# Substitutions in a minibinder against a DjlA N-terminal domain protein

Our target is the co-chaperone DjlA N-terminal domain-containing protein from a Planctomycetaceae bacterium.

Target sequence: MDKQQTVDYLVNIYAVIAADGEVERSETRVFEVIAREIGAGFFERKKAIEAYKESQATATLTGRWSEKVRNLEDMLFAAYCSGSLAPDEKEIIVTQARVLGIEKEQLTVIKTEAKQRFDALR

Starting minibinder: EEEEEREERKLRKFLSLLSLIIYYIFRDSGGDAEEAAESFLKFVRILVEVLASEDYEYDEDVLAD

Here is the predicted structure of the unmutated complex.
């Protein structure tokens, strides 16, 4: 991914983390873990947070199908790490799946994978 | 004719879902056959549900427990 795609990716993660308003320290750690995994530097992370705070909206992620799949997987993973899937988080994730062109059956599979990742942490 | 269209949509949904499952199997297993088989078994229930399901609206129920 280029730098703008990386920023857009992280905007979507932060949107889930910030869905209930206040961002906890544990949620900030999840954001930073995901950012590190995709190779995002300090500036991409800061820019994503600033962009979300300004727009209060998810970003349209351009790129490969696999990057869109991974973005949704990481959004679900972040939601699980913050607790159960809250209604606000579900709405954000379902809306983003529609924007990314991910079908509902595919989203169910992606959810299963994210849940497995979360369960493996415990 | 309607029945043929329903069967075609069902096949497309199945193939789309299978493509995603194959992607995850390869990603997660690293090419190990026993891990790939275990990974596939975890998705079997979703495949069965797709084969049994009627068309329903894309909504928040897709993320229900």
């Amino acid at each position: 991914m280029d730098k703008q795609q990386t920023v857009d990716y992280l905007v979507n993660i932060y949107a889930v983390i910030a869905a209930d308003g206040e961002v906890e320290r544990s949620e900030t750690r999840v954001f930073e873990v995901i950012a590190r995994e995709i190779g995002a530097g300090f500036f991409e992370r800061k820019k994503a947070i600033e962009a979300y705070k300004e727009s209060q909206a998810t970003a349209t992620l351009t790129g490969r199908w696999s990057e869109k799949v991974r973005n949704l997987e990481d959004m679900l993973f972040a939601a699980y790490c913050s607790g159960s899937l809250a209604p606000d988080e579900k709405e954000i994730i379902v809306t983003q799946a529609r924007v990314l062109g991910i079908e509902k059956e595919q989203l169910t599979v992606i959810k299963t994978e994210a849940k497995q990742r979360f369960d493996a942490l415990r | 004719e309607e029945e043929e269209e329903r069967e075609e949509r069902k096949l497309r949904k199945f193939l789309s879902l299978l493509s995603l499952i194959i992607y995850y199997i390869f990603r997660d297993s690293g090419g190990d056959a026993e891990e790939a088989a275990e990974s596939f078994l975890k998705f079997v229930r979703i495949l069965v549900e797709v084969l049994a399901s009627e068309d329903y609206e894309y909504d928040e129920d897709v993320l229900a427990d």

Every structure and every effect on binding here is a computed prediction, presumably a reasonable guess, and none has been measured.

## L20I

We begin in the binder's first helix, where L20 rests against the target's W65, V69, Q106, V109 and I110. Once L20I is adopted, the binder is predicted to hold the target more tightly.

Isoleucine touches the same five residues, so its branched shape may simply fit this largely hydrophobic patch better. Farther away, binder D55 gains a salt bridge to target K104. This mutant becomes the parent, the best design so far, on which we build and against which we compare.

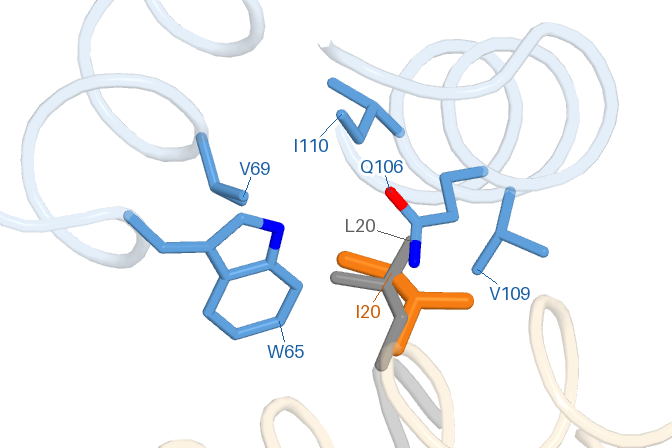
L20I beside target W65, V69, Q106, V109 and I110, with the old side chain gray, the new one orange and target residues blue. Throughout, dashed lines are the polar contacts of just the one model drawn; the text counts only contacts that most of the models share.

## Y56A + A64E

In the binder's tail, Y56 and A64 make backbone hydrogen bonds to target K104 and K111, respectively. Our model estimates that Y56A + A64E leaves binding about the same.

Both bonds survive, as backbone bonds can when side chains change. E64 adds a salt bridge to target K90 while binder D55 loses its own to K104, so gain and loss may cancel. We keep the parent.

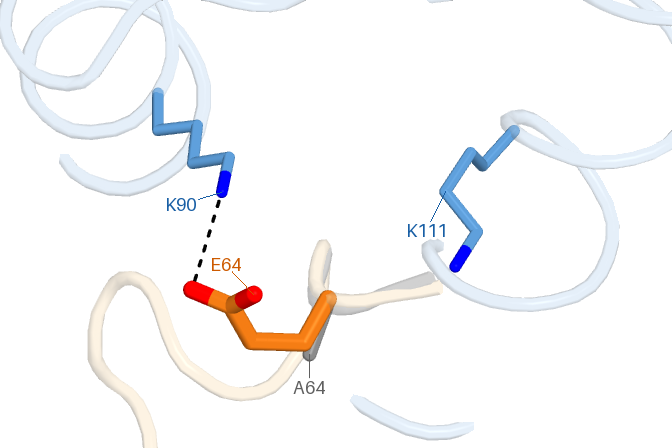
A64E with target K90 and K111.

## R27W + F43W

Binder R27, in the first helix, forms salt bridges with target E73 and E113, and F43, in the second, lies against target V109. In the R27W + F43W mutant, the predicted association is weaker than in the parent.

W43 keeps V109 and reaches E113, while W27 leans on target R70. Tryptophan cannot replace arginine's charge, so the lost salt bridges are a likely cost, though the added bulk at 43 may also matter. Neither substitution is kept.

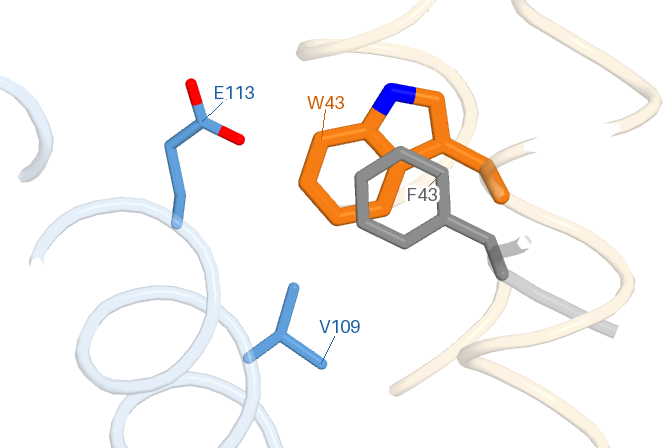
F43W with target V109 and E113.

## K13R + L63I

K13, in the binder's first helix, touches target E105. Out in the tail, L63 sits in a pocket formed by target L76, L85, K90, I93, V94, L107 and K111. With K13R + L63I in place, the binder is expected to hold more loosely.

R13 gains a salt bridge to E105, but I63 has no lasting contact with the target, and binder D55 and Y56 lose their bonds to target K104. The vacated pocket probably outweighs the new charge pair. The parent stays.

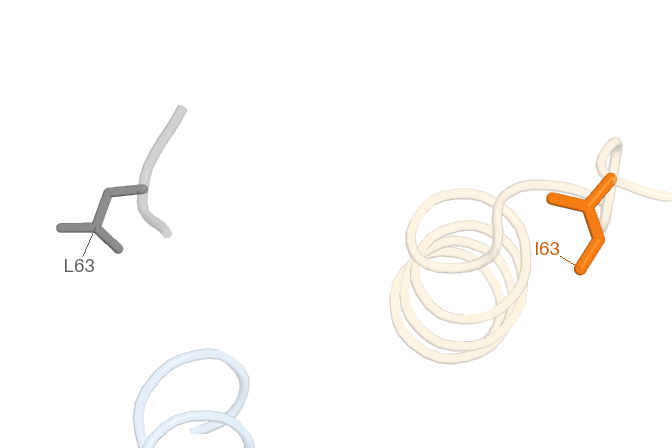
L63I, with the old binder laid onto the new pose and no target residue near enough to draw.

## L17F + L63I + D65I

Binder L17, in the first helix, touches target E105, L63 fills its pocket, and the binder's terminal D65 pairs with target K111. Our model estimates that L17F + L63I + D65I greatly diminishes binding.

F17 adds contact with target V109. This time I63 stays at the pocket but misses L76, L85 and I93, while I65 gives up the salt bridge and only grazes K111. A poorer grip by the tail is a plausible cause, though we cannot divide the blame. We discard all three.

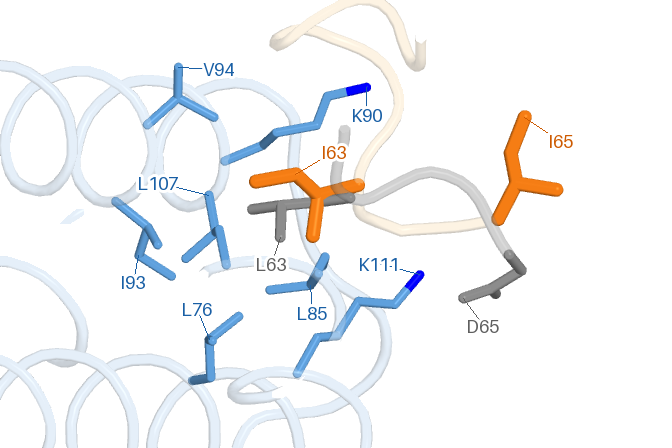
L63I and D65I with target L76, L85, K90, I93, V94, L107 and K111.

## L17V + D28Q

Both positions are in the binder's first helix, L17 against target E105 and D28 near the similarly negative target E113. In the L17V + D28Q mutant, the modelled binding is weaker than the parent's.

V17 still touches E105, and Q28 trades the repulsion for a hydrogen bond to E113, so the local contacts do not explain the result. Valine's lower preference for helices could contribute, as could the lost bridge from binder D55 to target K104. We stay with the parent.

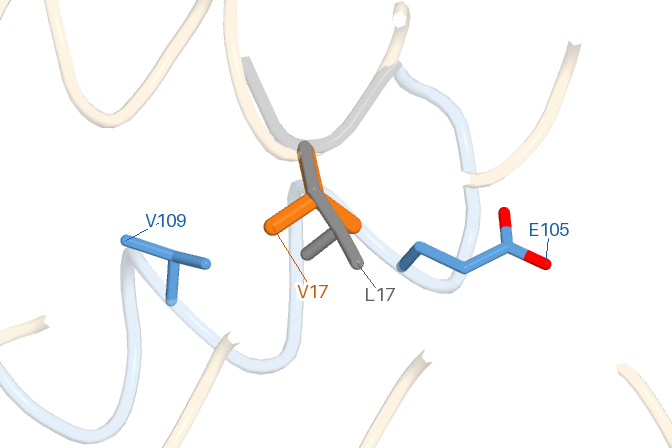
L17V with target E105 and V109.

## Y24I

Y24 reaches from the binder's first helix across target V69, E73, V109, I110 and E113, and hydrogen bonds to E73. Once Y24I is adopted, the binder is predicted to hold far more loosely.

Of those partners, isoleucine keeps only E113. Because this is a single substitution, the lesson is fairly direct: the site appears to need tyrosine's broad ring, its hydroxyl, or both. The tyrosine stays.

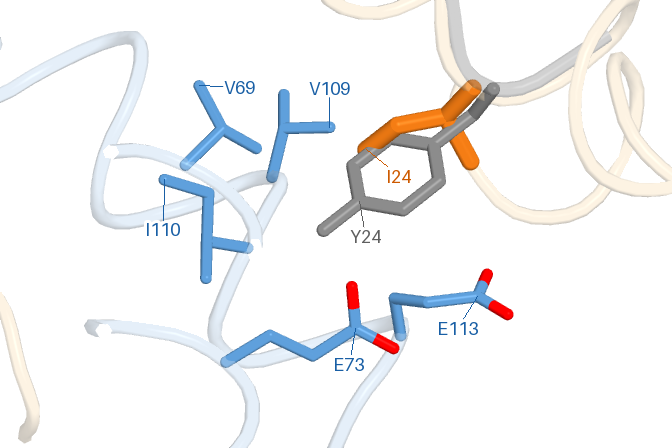
Y24I with target V69, E73, V109, I110 and E113.

## K13P + D55E

Binder K13 lies against target E105, and D55, in the tail, bridges to target K104 while sitting near E105. Our model estimates that K13P + D55E sharply reduces binding.

P13 still touches E105, but proline lacks the backbone amide hydrogen that a helix uses and may distort this one. E55 loses touch with the target, and binder Y58 loses a backbone hydrogen bond to target R98. Either substitution could be responsible, and neither goes forward.

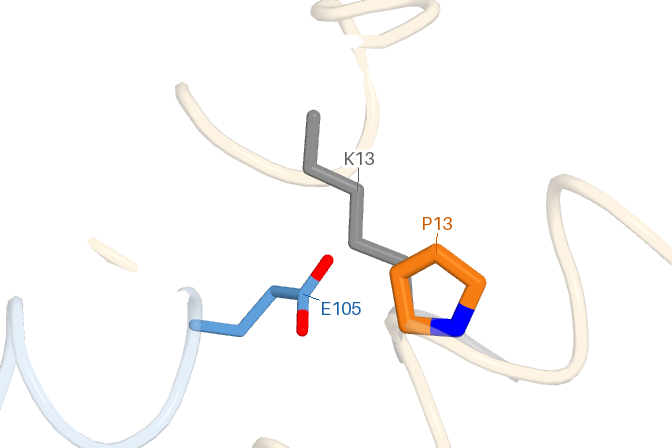
K13P with target E105.

## S19E + V50I

S19, in the binder's first helix, only brushes target W65 and Q106. V50, in the second, is just as marginal against target E105 and T108. In the S19E + V50I mutant, the predicted association is stronger than in the parent.

E19 lies against W65 and hydrogen bonds to Q106, I50 settles on T108, and binder S16 regains a hydrogen bond to Q106 that disappeared with L20I. Both longer side chains seem to close gaps, so we credit the pair. This is our new parent.

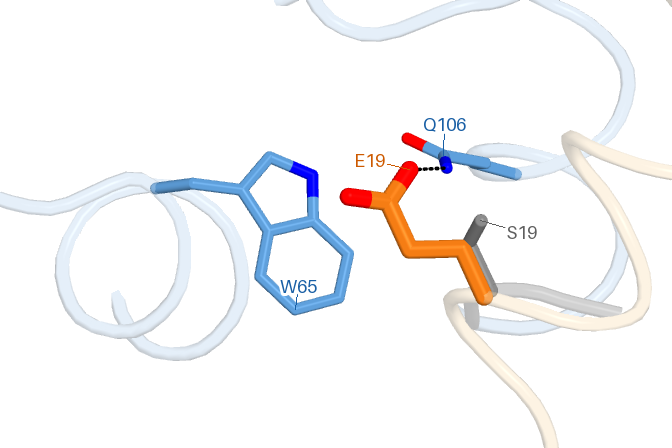
S19E with target W65 and Q106.

## V62A

V62, in the binder's tail, rests on target L107. With V62A adopted, the binder is expected to attach more loosely.

Alanine leaves L107, although its backbone finds a hydrogen bond to target T108. Binder Y58 loses its bond to target R98, and binder E60 comes away from target K90. Valine's hydrophobic bulk probably helps hold this stretch in position, and we keep it.

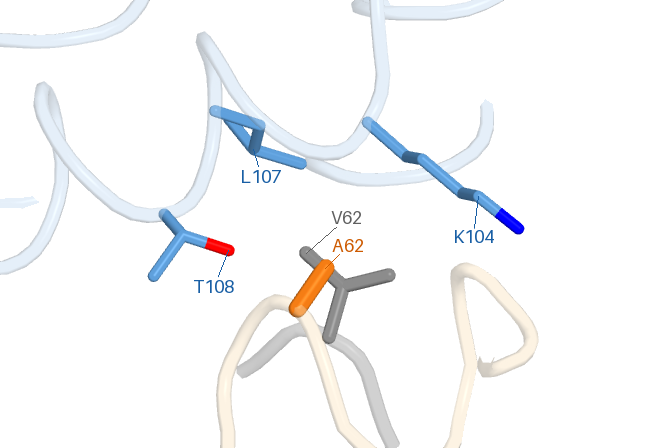
V62A with target K104, L107 and T108.

## Y24Q + L63E

Binder Y24 covers the patch around target V109 and I110 and bonds to E73, while binder L63 occupies the pocket lined by target L76, I93, V94 and L107. Our model estimates that Y24Q + L63E greatly weakens binding.

The mutant cannot be placed reliably on the target, so we have no new contacts to read. Removing the ring and putting a charge where leucine was buried plausibly undermines both sites at once. The parent stands.

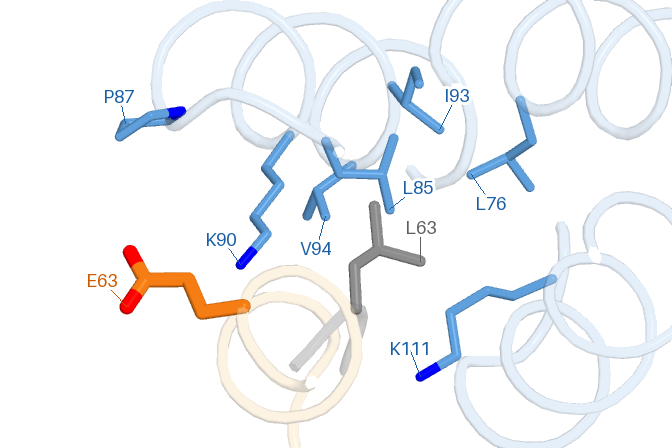
L63E, with the mutant laid onto the earlier design's pose, beside target L76, L85, P87, K90, I93, V94 and K111.

## D55N + E57F

In the binder's tail, D55 sits near the negative target E105, and E57 just grazes target K104. In the D55N + E57F mutant, predicted binding falls below the parent's.

Neither new side chain holds on to the target. Their neighbors lose contacts too: binder Y56 its backbone bond to target K104, and binder Y58 its hold on target V94 and R98. Any relief of repulsion seems outweighed by a displaced tail, and we drop both.

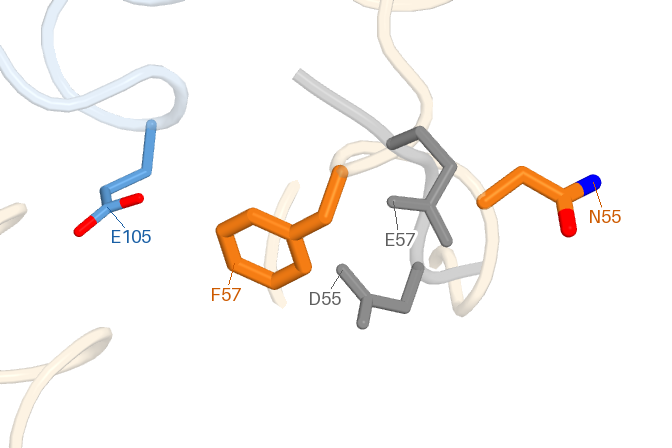
D55N and E57F near target E105, with the old binder laid onto the new pose.

## D28L + V44S + D61S

Binder D28 lies close to the negative target E113. V44, in the second helix, and D61, in the tail, have no persistent target partner. Once D28L + V44S + D61S is adopted, the binder is predicted to hold more tightly.

L28 hardly reaches E113, neither serine engages the target, and binder K42 now lies against target Q116. Removing the repulsion at 28 may help, but D28Q also removed it, in a mutant with L17V that fared worse, so the credit remains uncertain. All three substitutions enter the parent.

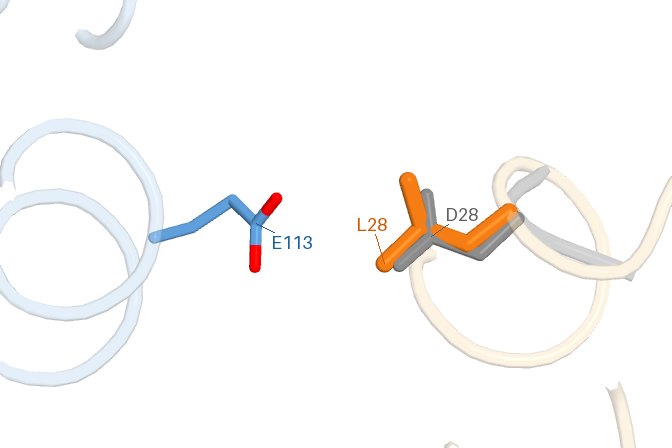
D28L with target E113.

## S16A

S16, in the binder's first helix, hydrogen bonds to target Q106 through both backbone and side chain. Our model estimates that S16A makes essentially no difference to binding.

Alanine keeps the backbone bond and nestles against target E103 and Q106. The hydroxyl appears dispensable, perhaps because that close fit makes up for it. With nothing gained, the parent keeps its serine.

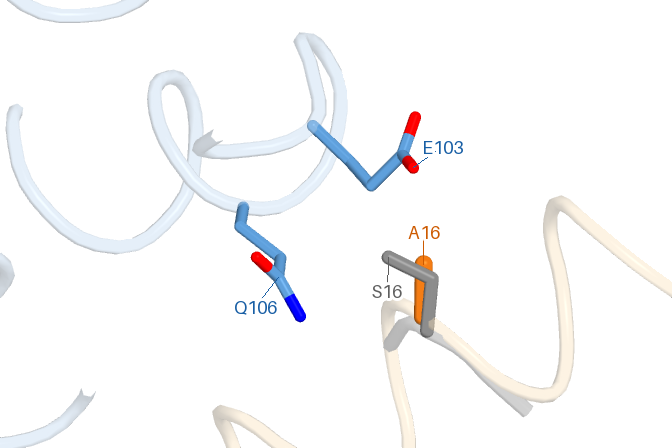
S16A with target E103 and Q106.

## L63F

We return to binder L63, enclosed by target L76, K90, I93, V94, L107 and K111. In the L63F mutant, the computed association is weaker than in the parent.

Phenylalanine reaches target L85 but loses I93 and L107. The pocket seems to select for shape as well as hydrophobicity, with a flat ring fitting less well than leucine. We retain L63.

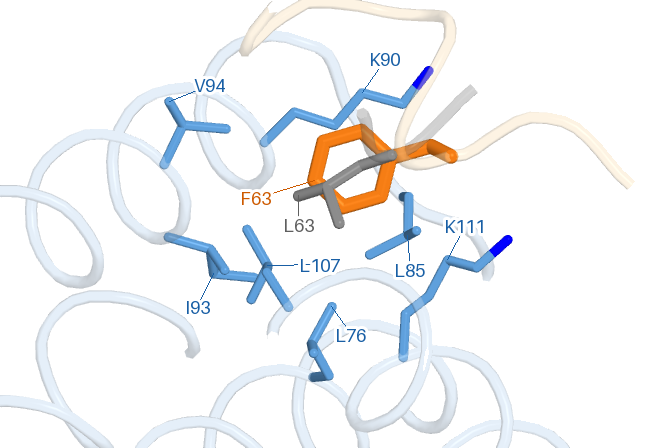
L63F with target L76, L85, K90, I93, V94, L107 and K111.

## S16N + D59L + V62Q

Binder S16 bonds to target Q106, while in the tail D59 skims target V94 and V62 rests on target L107. With S16N + D59L + V62Q in place, the binder is expected to hold more loosely.

N16 keeps the backbone bond to Q106 and adds a hydrogen bond to target E105, but L59 and Q62 make no lasting contact. Losing L107 echoes V62A and is a reasonable suspect, although binder I50 also leaves target T108. None of the three is kept.

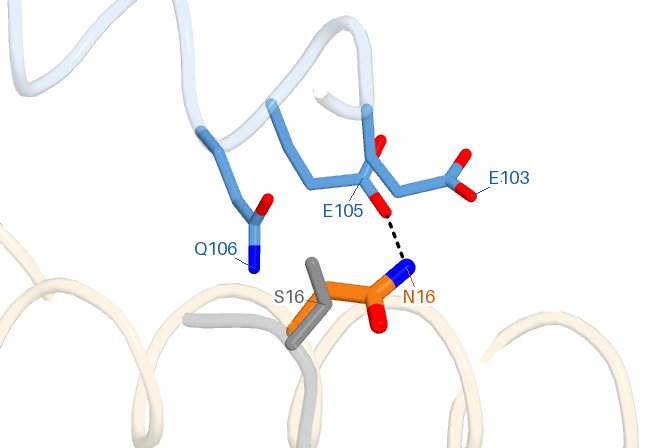
S16N with target E103, E105 and Q106.

## E2S + E60T

E2, at the binder's N-terminus, has no regular target partner. E60, in the tail, lies against target K90 and E91, whose negative charge it shares. Our model estimates that E2S + E60T boosts binding.

T60 keeps both contacts without the repulsion, and S2 stays clear of the target. That makes position 60 the likelier contributor, though neither substitution is tested alone. The pair joins the parent.

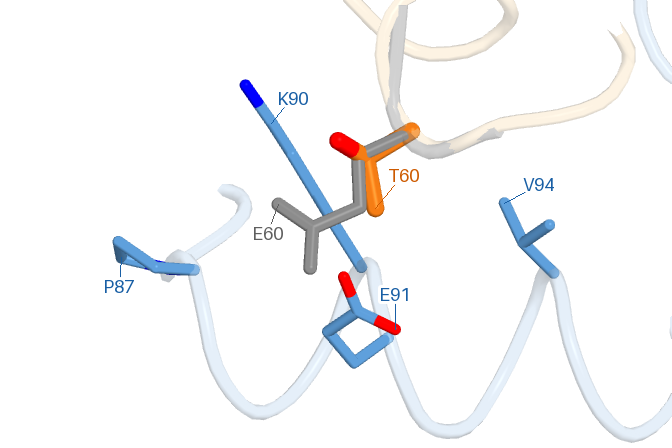
E60T with target P87, K90, E91 and V94.

## E19R + V62I + L63Q

Binder E19 touches target W65 and bonds to Q106, V62 rests on target L107, and L63 fills the adjoining pocket. In the E19R + V62I + L63Q mutant, the predicted hold is weaker than the parent's.

R19 keeps W65 but loses the hydrogen bond. Q63 only grazes target K90, while I62 takes over part of the pocket, touching target L85, K90, V94, L107 and K111. The site seems to prefer whichever hydrophobic side chain is available, but this replacement misses L76 and I93. The parent is unchanged.

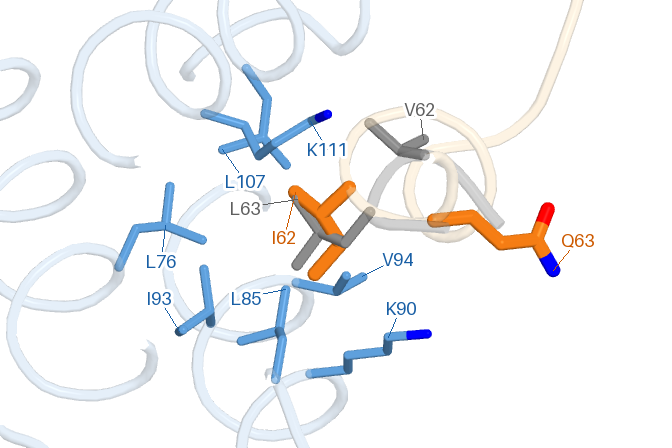
V62I and L63Q with target L76, L85, K90, I93, V94, L107 and K111.

## S16A + A64D

Binder S16 hydrogen bonds to target Q106, and the backbone of binder A64 bonds to target K111. Once S16A + A64D is adopted, the binder is predicted to bind much as before.

A16 again fits against target E103 and Q106. D64 keeps its backbone bond and adds a salt bridge to target K90. As with A64E, that bridge brings no evident gain, perhaps because water competes for both charges. We keep the parent.

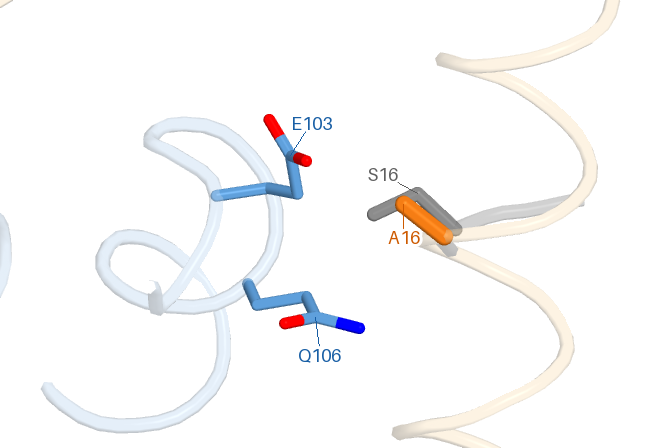
S16A with target E103 and Q106.

## The resulting design

The best design overall comes from the E2S + E60T mutant and carries E2S + S19E + L20I + D28L + V44S + V50I + E60T + D61S. It is predicted to bind far better than the starting design, with a confidently modelled interface.

Final sequence: ESEEEREERKLRKFLSLLEIIIYYIFRLSGGDAEEAAESFLKFSRILVEILASEDYEYDTSVLAD

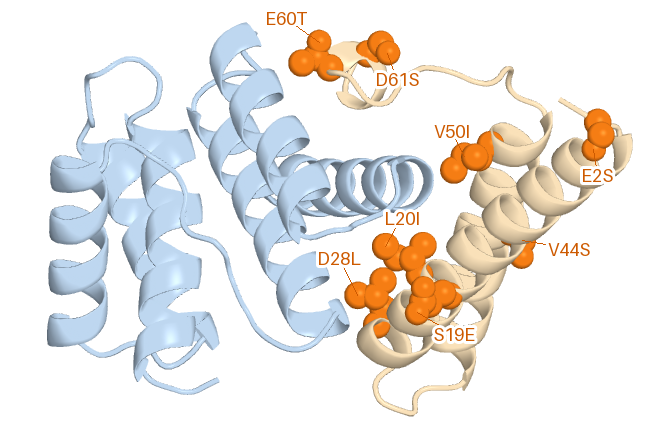
The whole final complex, with the target pale blue, the binder pale orange and side chains that differ from the start as orange spheres.

## What this target wants from a binder

The predictions favor a binder that grips two sites. At the first, the binder's first helix covers the target patch around W65, V69, V109 and I110. Isoleucine is preferred to leucine at binder position 20, and tyrosine at 24 supplies a broad ring and a hydrogen bond to target E73. Binder position 16 accepts serine or alanine, both keeping a backbone bond to target Q106. Glutamate at 19 and isoleucine at 50 are favored as a pair, reaching target Q106 and T108. The design also retains salt bridges from binder R27 to target E73 and from binder K42 to target E113.

At the second site, the predictions favor a tail with leucine at 63 in the pocket of target L76, I93, V94 and L107, and valine at 62 beside it. Backbone bonds from binder Y56, Y58 and A64 to target K104, R98 and K111 appear to hold that tail in place.

The predictions argue against removing the ring at binder position 24, shrinking 62, or replacing leucine at 63, where every alternative appears in a mutant that fares worse. On evidence from combined substitutions, they also favor keeping proline out of the first helix and using neutral side chains at binder positions 28 and 60, next to target E113 and E91. An extra salt bridge from position 64 offers no clear predicted benefit, so the fit at these two sites comes first.